# Substitutions in a minibinder against a head-tail adaptor

The target is the head-tail adaptor from Palleronia aestuarii.

Target sequence: MKNVRLTRPLILERADRLPDGAGGFSETWEALGVLWADVAPRAGRQMAAPVATVSQMSYRIMVRGAPQSSPQRPVPGQRFRDGARVFHIRAVTEAAPLAHFLICFCDEEVAA

Starting minibinder sequence: QSEEEAYDAMQEAMDKLYARFKEKYPKKEALEKQMEFFYKIMEKAEAKGLEEQEEQYEFMEEEIDEFLKNQ

All structures here are computed, so every effect on binding is a prediction rather than a measurement.

## Round 1: K27I

Binder K27, on helix 2, forms a salt bridge with target E30. With isoleucine in its place, predicted affinity decreases, and the starting design stays. The variant cannot be placed on the target with confidence. Loss of the charge pair is a plausible cause.

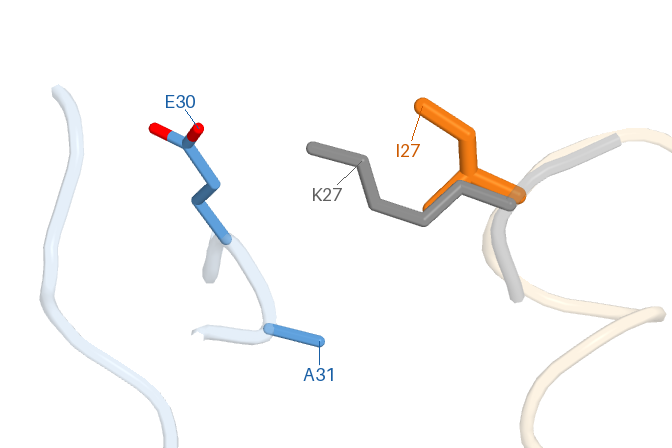
K27I near target E30 and A31, with the old side chain in gray, the new one in orange and target residues in blue. Each close-up shows one of several predicted models, with close polar atoms joined by dashes; the text counts only contacts that most of the models share.

## Round 2: Q11M

Methionine replaces binder Q11, a helix 1 residue with no consistent target contact. The result is a predicted loss, so Q11 remains. No reliable binding arrangement emerges, and the original contacts do not explain why.

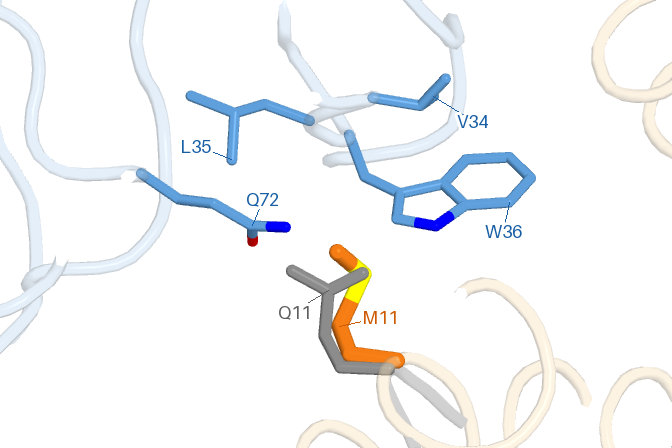
Q11M laid onto the earlier design's pose, with target V34, L35, W36 and Q72.

## Round 3: Y7Q

Binder Y7, on helix 1, rests against target W36 and R64. Changing it to glutamine lowers predicted affinity, and the tyrosine is kept. The modelled complex becomes uncertain. An aromatic ring offers a broad surface to both tryptophan and arginine, which a flexible amide probably cannot match.

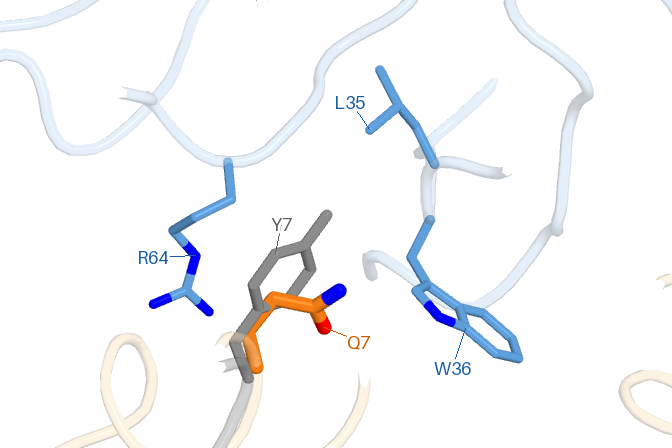
Y7Q overlaid on the earlier design's pose, beside target L35, W36 and R64.

## Round 4: L50I

Binder L50 lies in the loop between helices 2 and 3, without lasting contact with the target. Isoleucine leaves predicted affinity essentially unchanged and is not adopted. It makes no steady contact either, as might be expected of a conservative swap away from the interface.

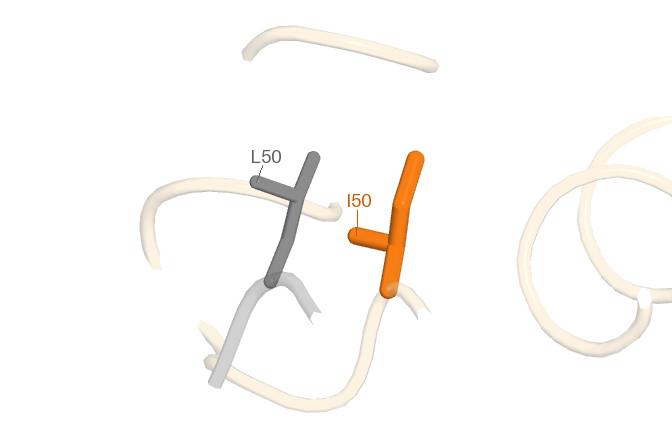
L50I, with no target residue close enough to be drawn.

## Round 5: Q34W

On helix 2, binder Q34 lies against target V34. Substituting tryptophan brings a predicted loss, and the starting design stands. The variant has no well-defined position on the target. The large indole may be hard to fit where the helix meets the target strand.

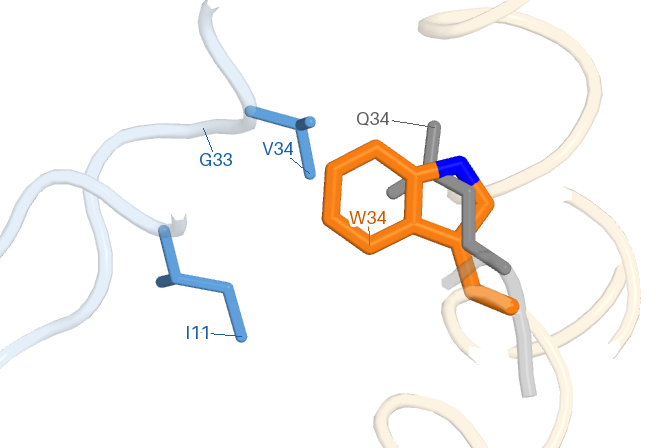
Q34W laid onto the earlier design's pose, with target I11, G33 and V34.

## Round 6: D15N

This substitution removes the charge from binder D15, a helix 1 residue with no stable partner on the target. Predicted affinity holds level, and D15 stays. The asparagine finds no partner either, suggesting that this charge matters little. Elsewhere, the backbone hydrogen bond from binder E51 to target R5 disappears at no evident cost.

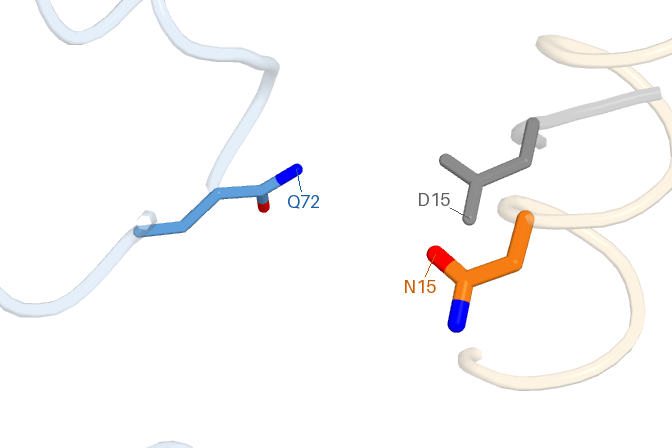
D15N with target Q72.

## Round 7: M60H

Binder M60, on helix 3, presses against target W36. Predicted affinity decreases when it becomes histidine, so the substitution is dropped. How this variant would sit on the target is unclear. A polar, rigid imidazole is probably a poor replacement for a hydrophobic chain at this spot on the indole.

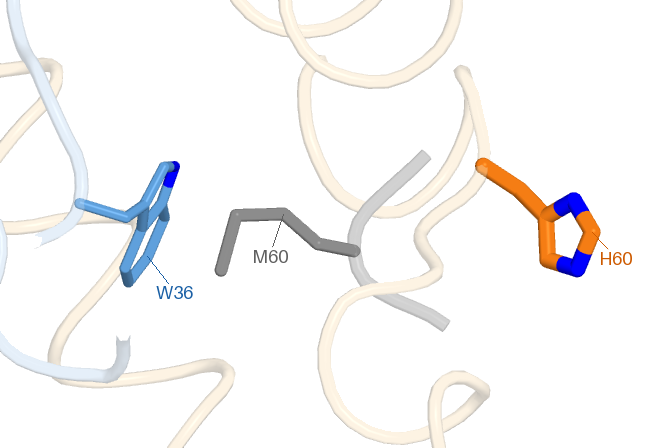
M60H overlaid on the earlier design's pose, next to target W36.

## Round 8: M60I

Isoleucine now replaces the same binder M60 beside target W36. There is no appreciable predicted change, and methionine is retained. Binder I60 still touches target W36, although binder M14 and F38 lose their contacts with target V34. Taken with the histidine result, this suggests that hydrophobic character matters more here than exact shape.

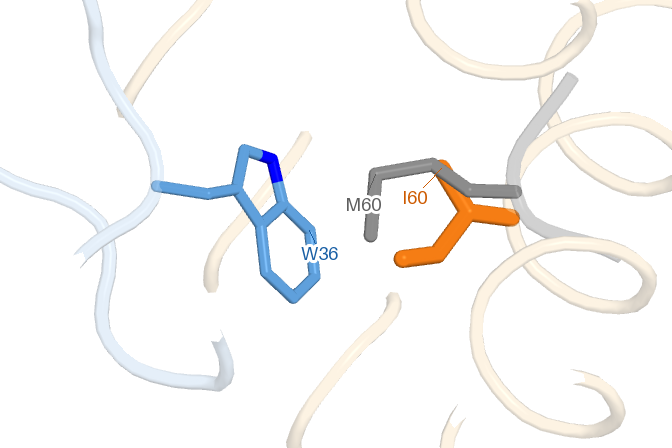
M60I with target W36.

## Round 9: Q11N

Binder Q11, which has no steady hold on the target, is shortened by a methylene to asparagine. A predicted loss follows, leaving the starting design as the best design so far. As with methionine, the bound arrangement is uncertain and the contacts offer no explanation.

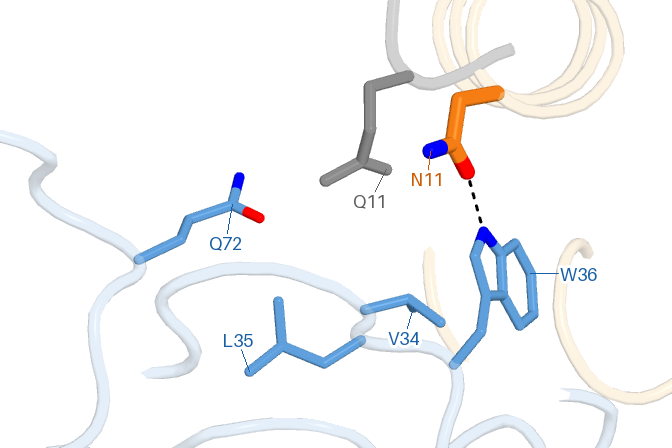
Q11N near target V34, L35, W36 and Q72.

## Round 10: M35Q

Binder M35, on helix 2, sits against target P9, L10, I11 and V34. Replacing it with glutamine gives a predicted gain, and this variant becomes the best design so far.

Binder Q35 still lies against target P9 and I11, and it adds hydrogen bonds to target D82 and to the backbone of target P9 and R81. Nearby, binder Y39 gains a hydrogen bond to target R8, while binder K28 comes close to the similarly charged target R81. The patch looks hydrophobic, but it is bordered by polar groups. Glutamine likely helps by satisfying them while preserving part of the packing.

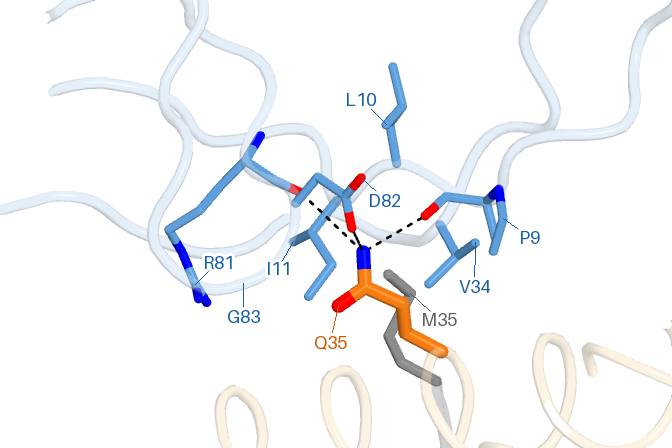
M35Q among target P9, L10, I11, V34, R81, D82 and G83.

## Round 11: Q35F

Phenylalanine replaces the new binder Q35, which touches target P9 and I11 and hydrogen bonds to target D82 and the P9 and R81 backbone. Predicted affinity decreases sharply, and Q35 stays. The variant yields no trustworthy complex. The ring cannot supply the amide's hydrogen bonds and may also be too bulky for the site.

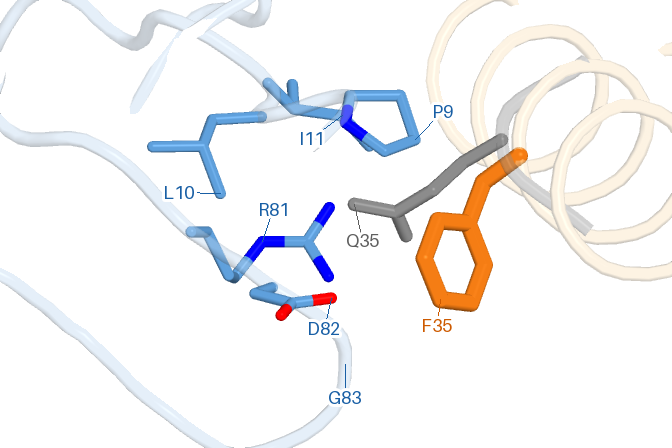
Q35F laid onto the earlier design's pose, with target P9, I11, R81 and D82.

## Round 12: K28A

Binder K28, on helix 2, holds its positive charge near target R81. Trimming it to alanine makes little difference to predicted affinity, so the lysine remains. Binder A28 only grazes target A31. The repulsion it removes is probably weak, perhaps because both long side chains can turn toward solvent.

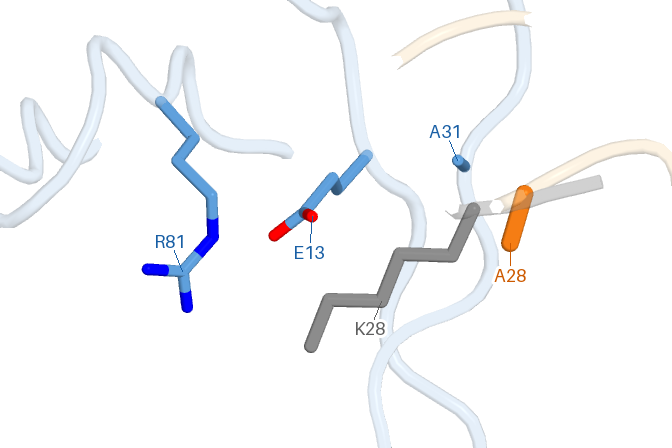
K28A with target E13, A31 and R81.

## Round 13: Q53D

On helix 3, binder Q53 hydrogen bonds to the backbone of target V4 and L6 and lies along target R5. Aspartate produces a predicted loss and is not carried forward. The binder's placement becomes unreliable. Although its charge might seem to suit the arginine, aspartate may be too short to engage this loop, and its carboxylate cannot donate a hydrogen bond.

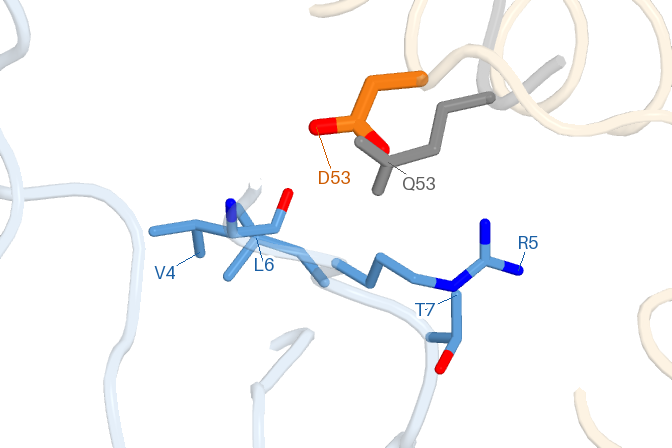
Q53D beside target V4, R5, L6 and T7.

## Round 14: Q11M

Methionine is tried at binder position 11 in the design carrying M35Q, where Q11 lightly brushes target V34 and W36. Predicted affinity decreases here too, and Q11 is kept. Binder M11 makes only a glancing contact with target W36. So small a difference does not account for this position's sensitivity.

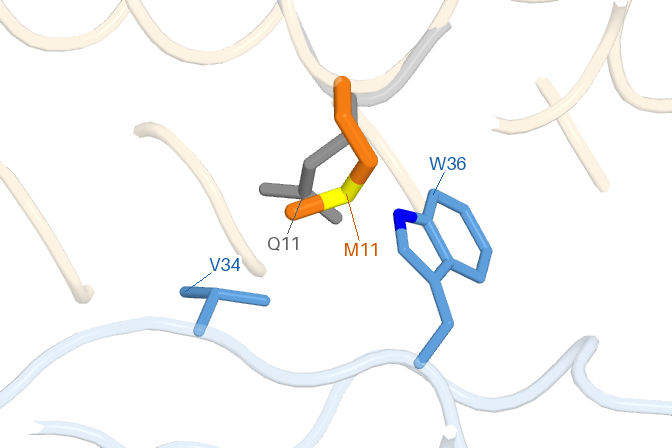
Q11M with target V34 and W36.

## Round 15: Q56F

Binder Q56, on helix 3, makes only marginal contact with target R5 and T7. Phenylalanine delivers a large predicted gain, and the best design so far now carries both M35Q and Q56F.

Binder F56 settles against target T7 and W36. Elsewhere, binder M42 gains contact with target P9, while binder K27 loses a hydrogen bond to the backbone of target A31 and binder L31 loses contact with target I11. The ring probably fills a loosely packed space, burying more of the tryptophan than glutamine can.

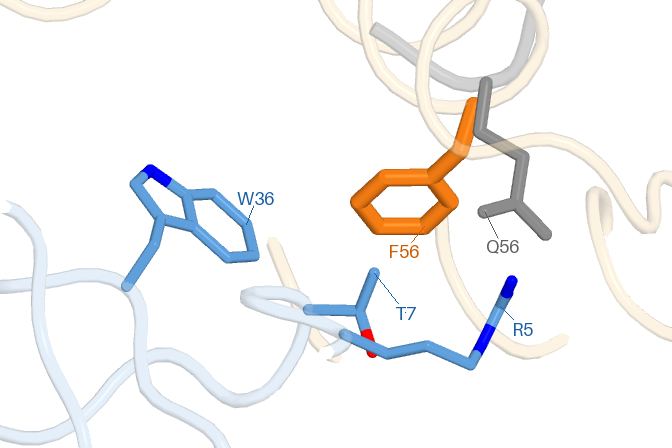
Q56F with target R5, T7 and W36.

## Round 16: Q35E

In the best design so far, binder Q35 hydrogen bonds to the backbone of target P9, R81 and G83 and rests on target I11. Swapping its amide for the carboxylate of glutamate causes a predicted loss, so glutamine stays.

Binder E35 keeps the contact with target I11 but lacks the backbone hydrogen bonds, and its negative charge lies near target D82. Packing is also lost between binder Y7 and target W36, and between binder Y39 and target D82. Since the two side chains are nearly identical in shape, the missing donor and the repulsion are the likely causes.

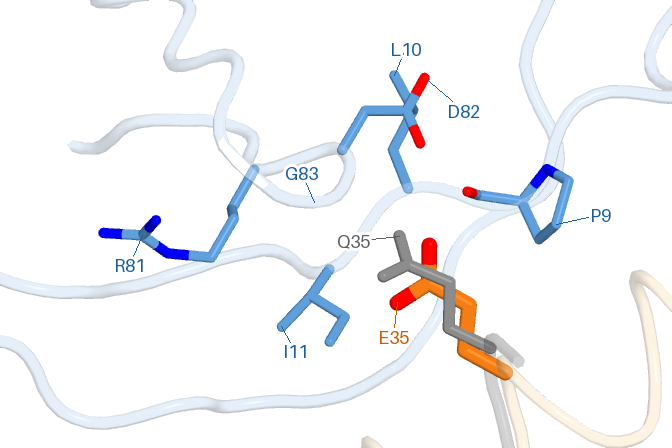
Q35E among target P9, L10, I11, R81, D82 and G83.

## Round 17: M14Q

Glutamine replaces binder M14, which reaches from helix 1 to lie against target V34 and W36. Predicted affinity increases, and M14Q joins M35Q and Q56F in the best design so far.

Binder Q14 hydrogen bonds to target W36 and to the backbone of target V34. Even hydrophobic residues offer polar atoms, such as the indole NH and the main chain of a strand. As at binder position 35, pairing such atoms with an amide appears to be worth more than methionine's packing.

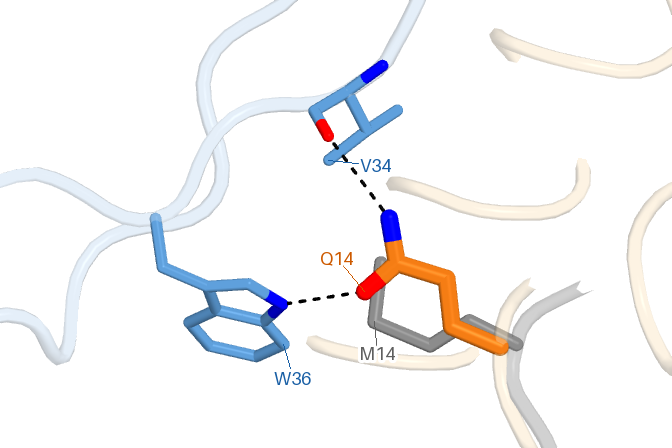
M14Q with target V34 and W36.

## Round 18: Q34L

Binder Q34 now only skims target V34. With leucine there, predicted affinity is about the same, and the substitution is not kept. Binder L34 does pack against target V34, but binder L31 loses its contact with that valine. One hydrophobic contact may simply be traded for another.

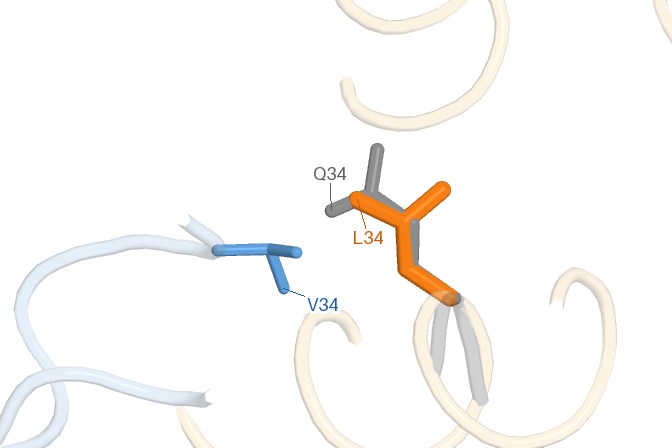
Q34L with target V34.

## Round 19: Q53K

Lysine replaces binder Q53, which still lies along target R5 and hydrogen bonds to the backbone of target V4 and L6. Neither a clear gain nor a clear loss is predicted, so Q53 remains.

Binder K53 keeps the contact with target R5 and the bond to the target V4 backbone, and it bonds to target N3 in place of L6. Binder Y7 loses its contact with target W36. Glutamine and lysine are both long and able to donate hydrogen bonds, which may explain why they fare better than aspartate.

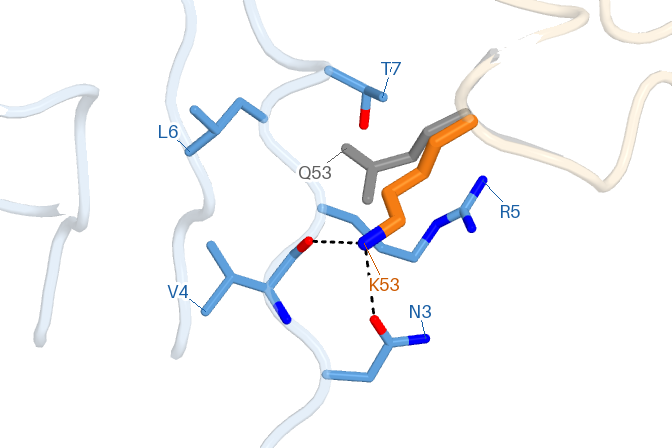
Q53K beside target N3, V4, R5, L6 and T7.

## The final design

The best design overall carries M14Q, M35Q and Q56F. It shows a large predicted gain over the start, and its interface is modelled with confidence.

Final sequence: QSEEEAYDAMQEAQDKLYARFKEKYPKKEALEKQQEFFYKIMEKAEAKGLEEQEEFYEFMEEEIDEFLKNQ

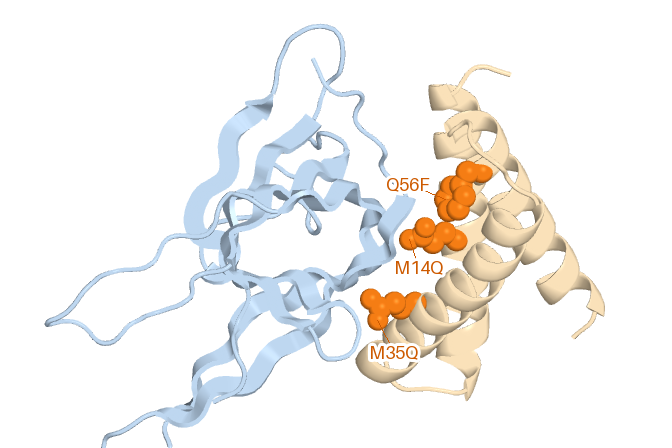
The whole final complex, with the target in pale blue, the binder in pale orange and the side chains that differ from the start as orange spheres.

## What this target wants from a binder

The predictions favor aromatic and hydrophobic side chains around target W36, supplied by binder Y7, M10, F38, F56 and M60. Phenylalanine at position 56 gives the largest predicted gain. Position 60 tolerates isoleucine, whereas histidine there or glutamine at position 7 is disfavored.

They also favor glutamine where the target exposes its backbone. Binder Q14 meets the main chain of target V34, binder Q35 that of target P9, R81 and G83, and binder Q53 that of target V4 and L6. Lysine does about as well at 53. Binder L31, E32, Y39 and M42 add further modelled contacts, as does binder D8, but these positions are untested.

The predictions argue against acidic residues at binder positions 35 and 53, and against bulky rings at 34 and 35. They support keeping binder K27, at least in the starting design, and binder Q11, though its contacts do not show why. The substitutions tried at binder positions 15, 28 and 50 make little predicted difference.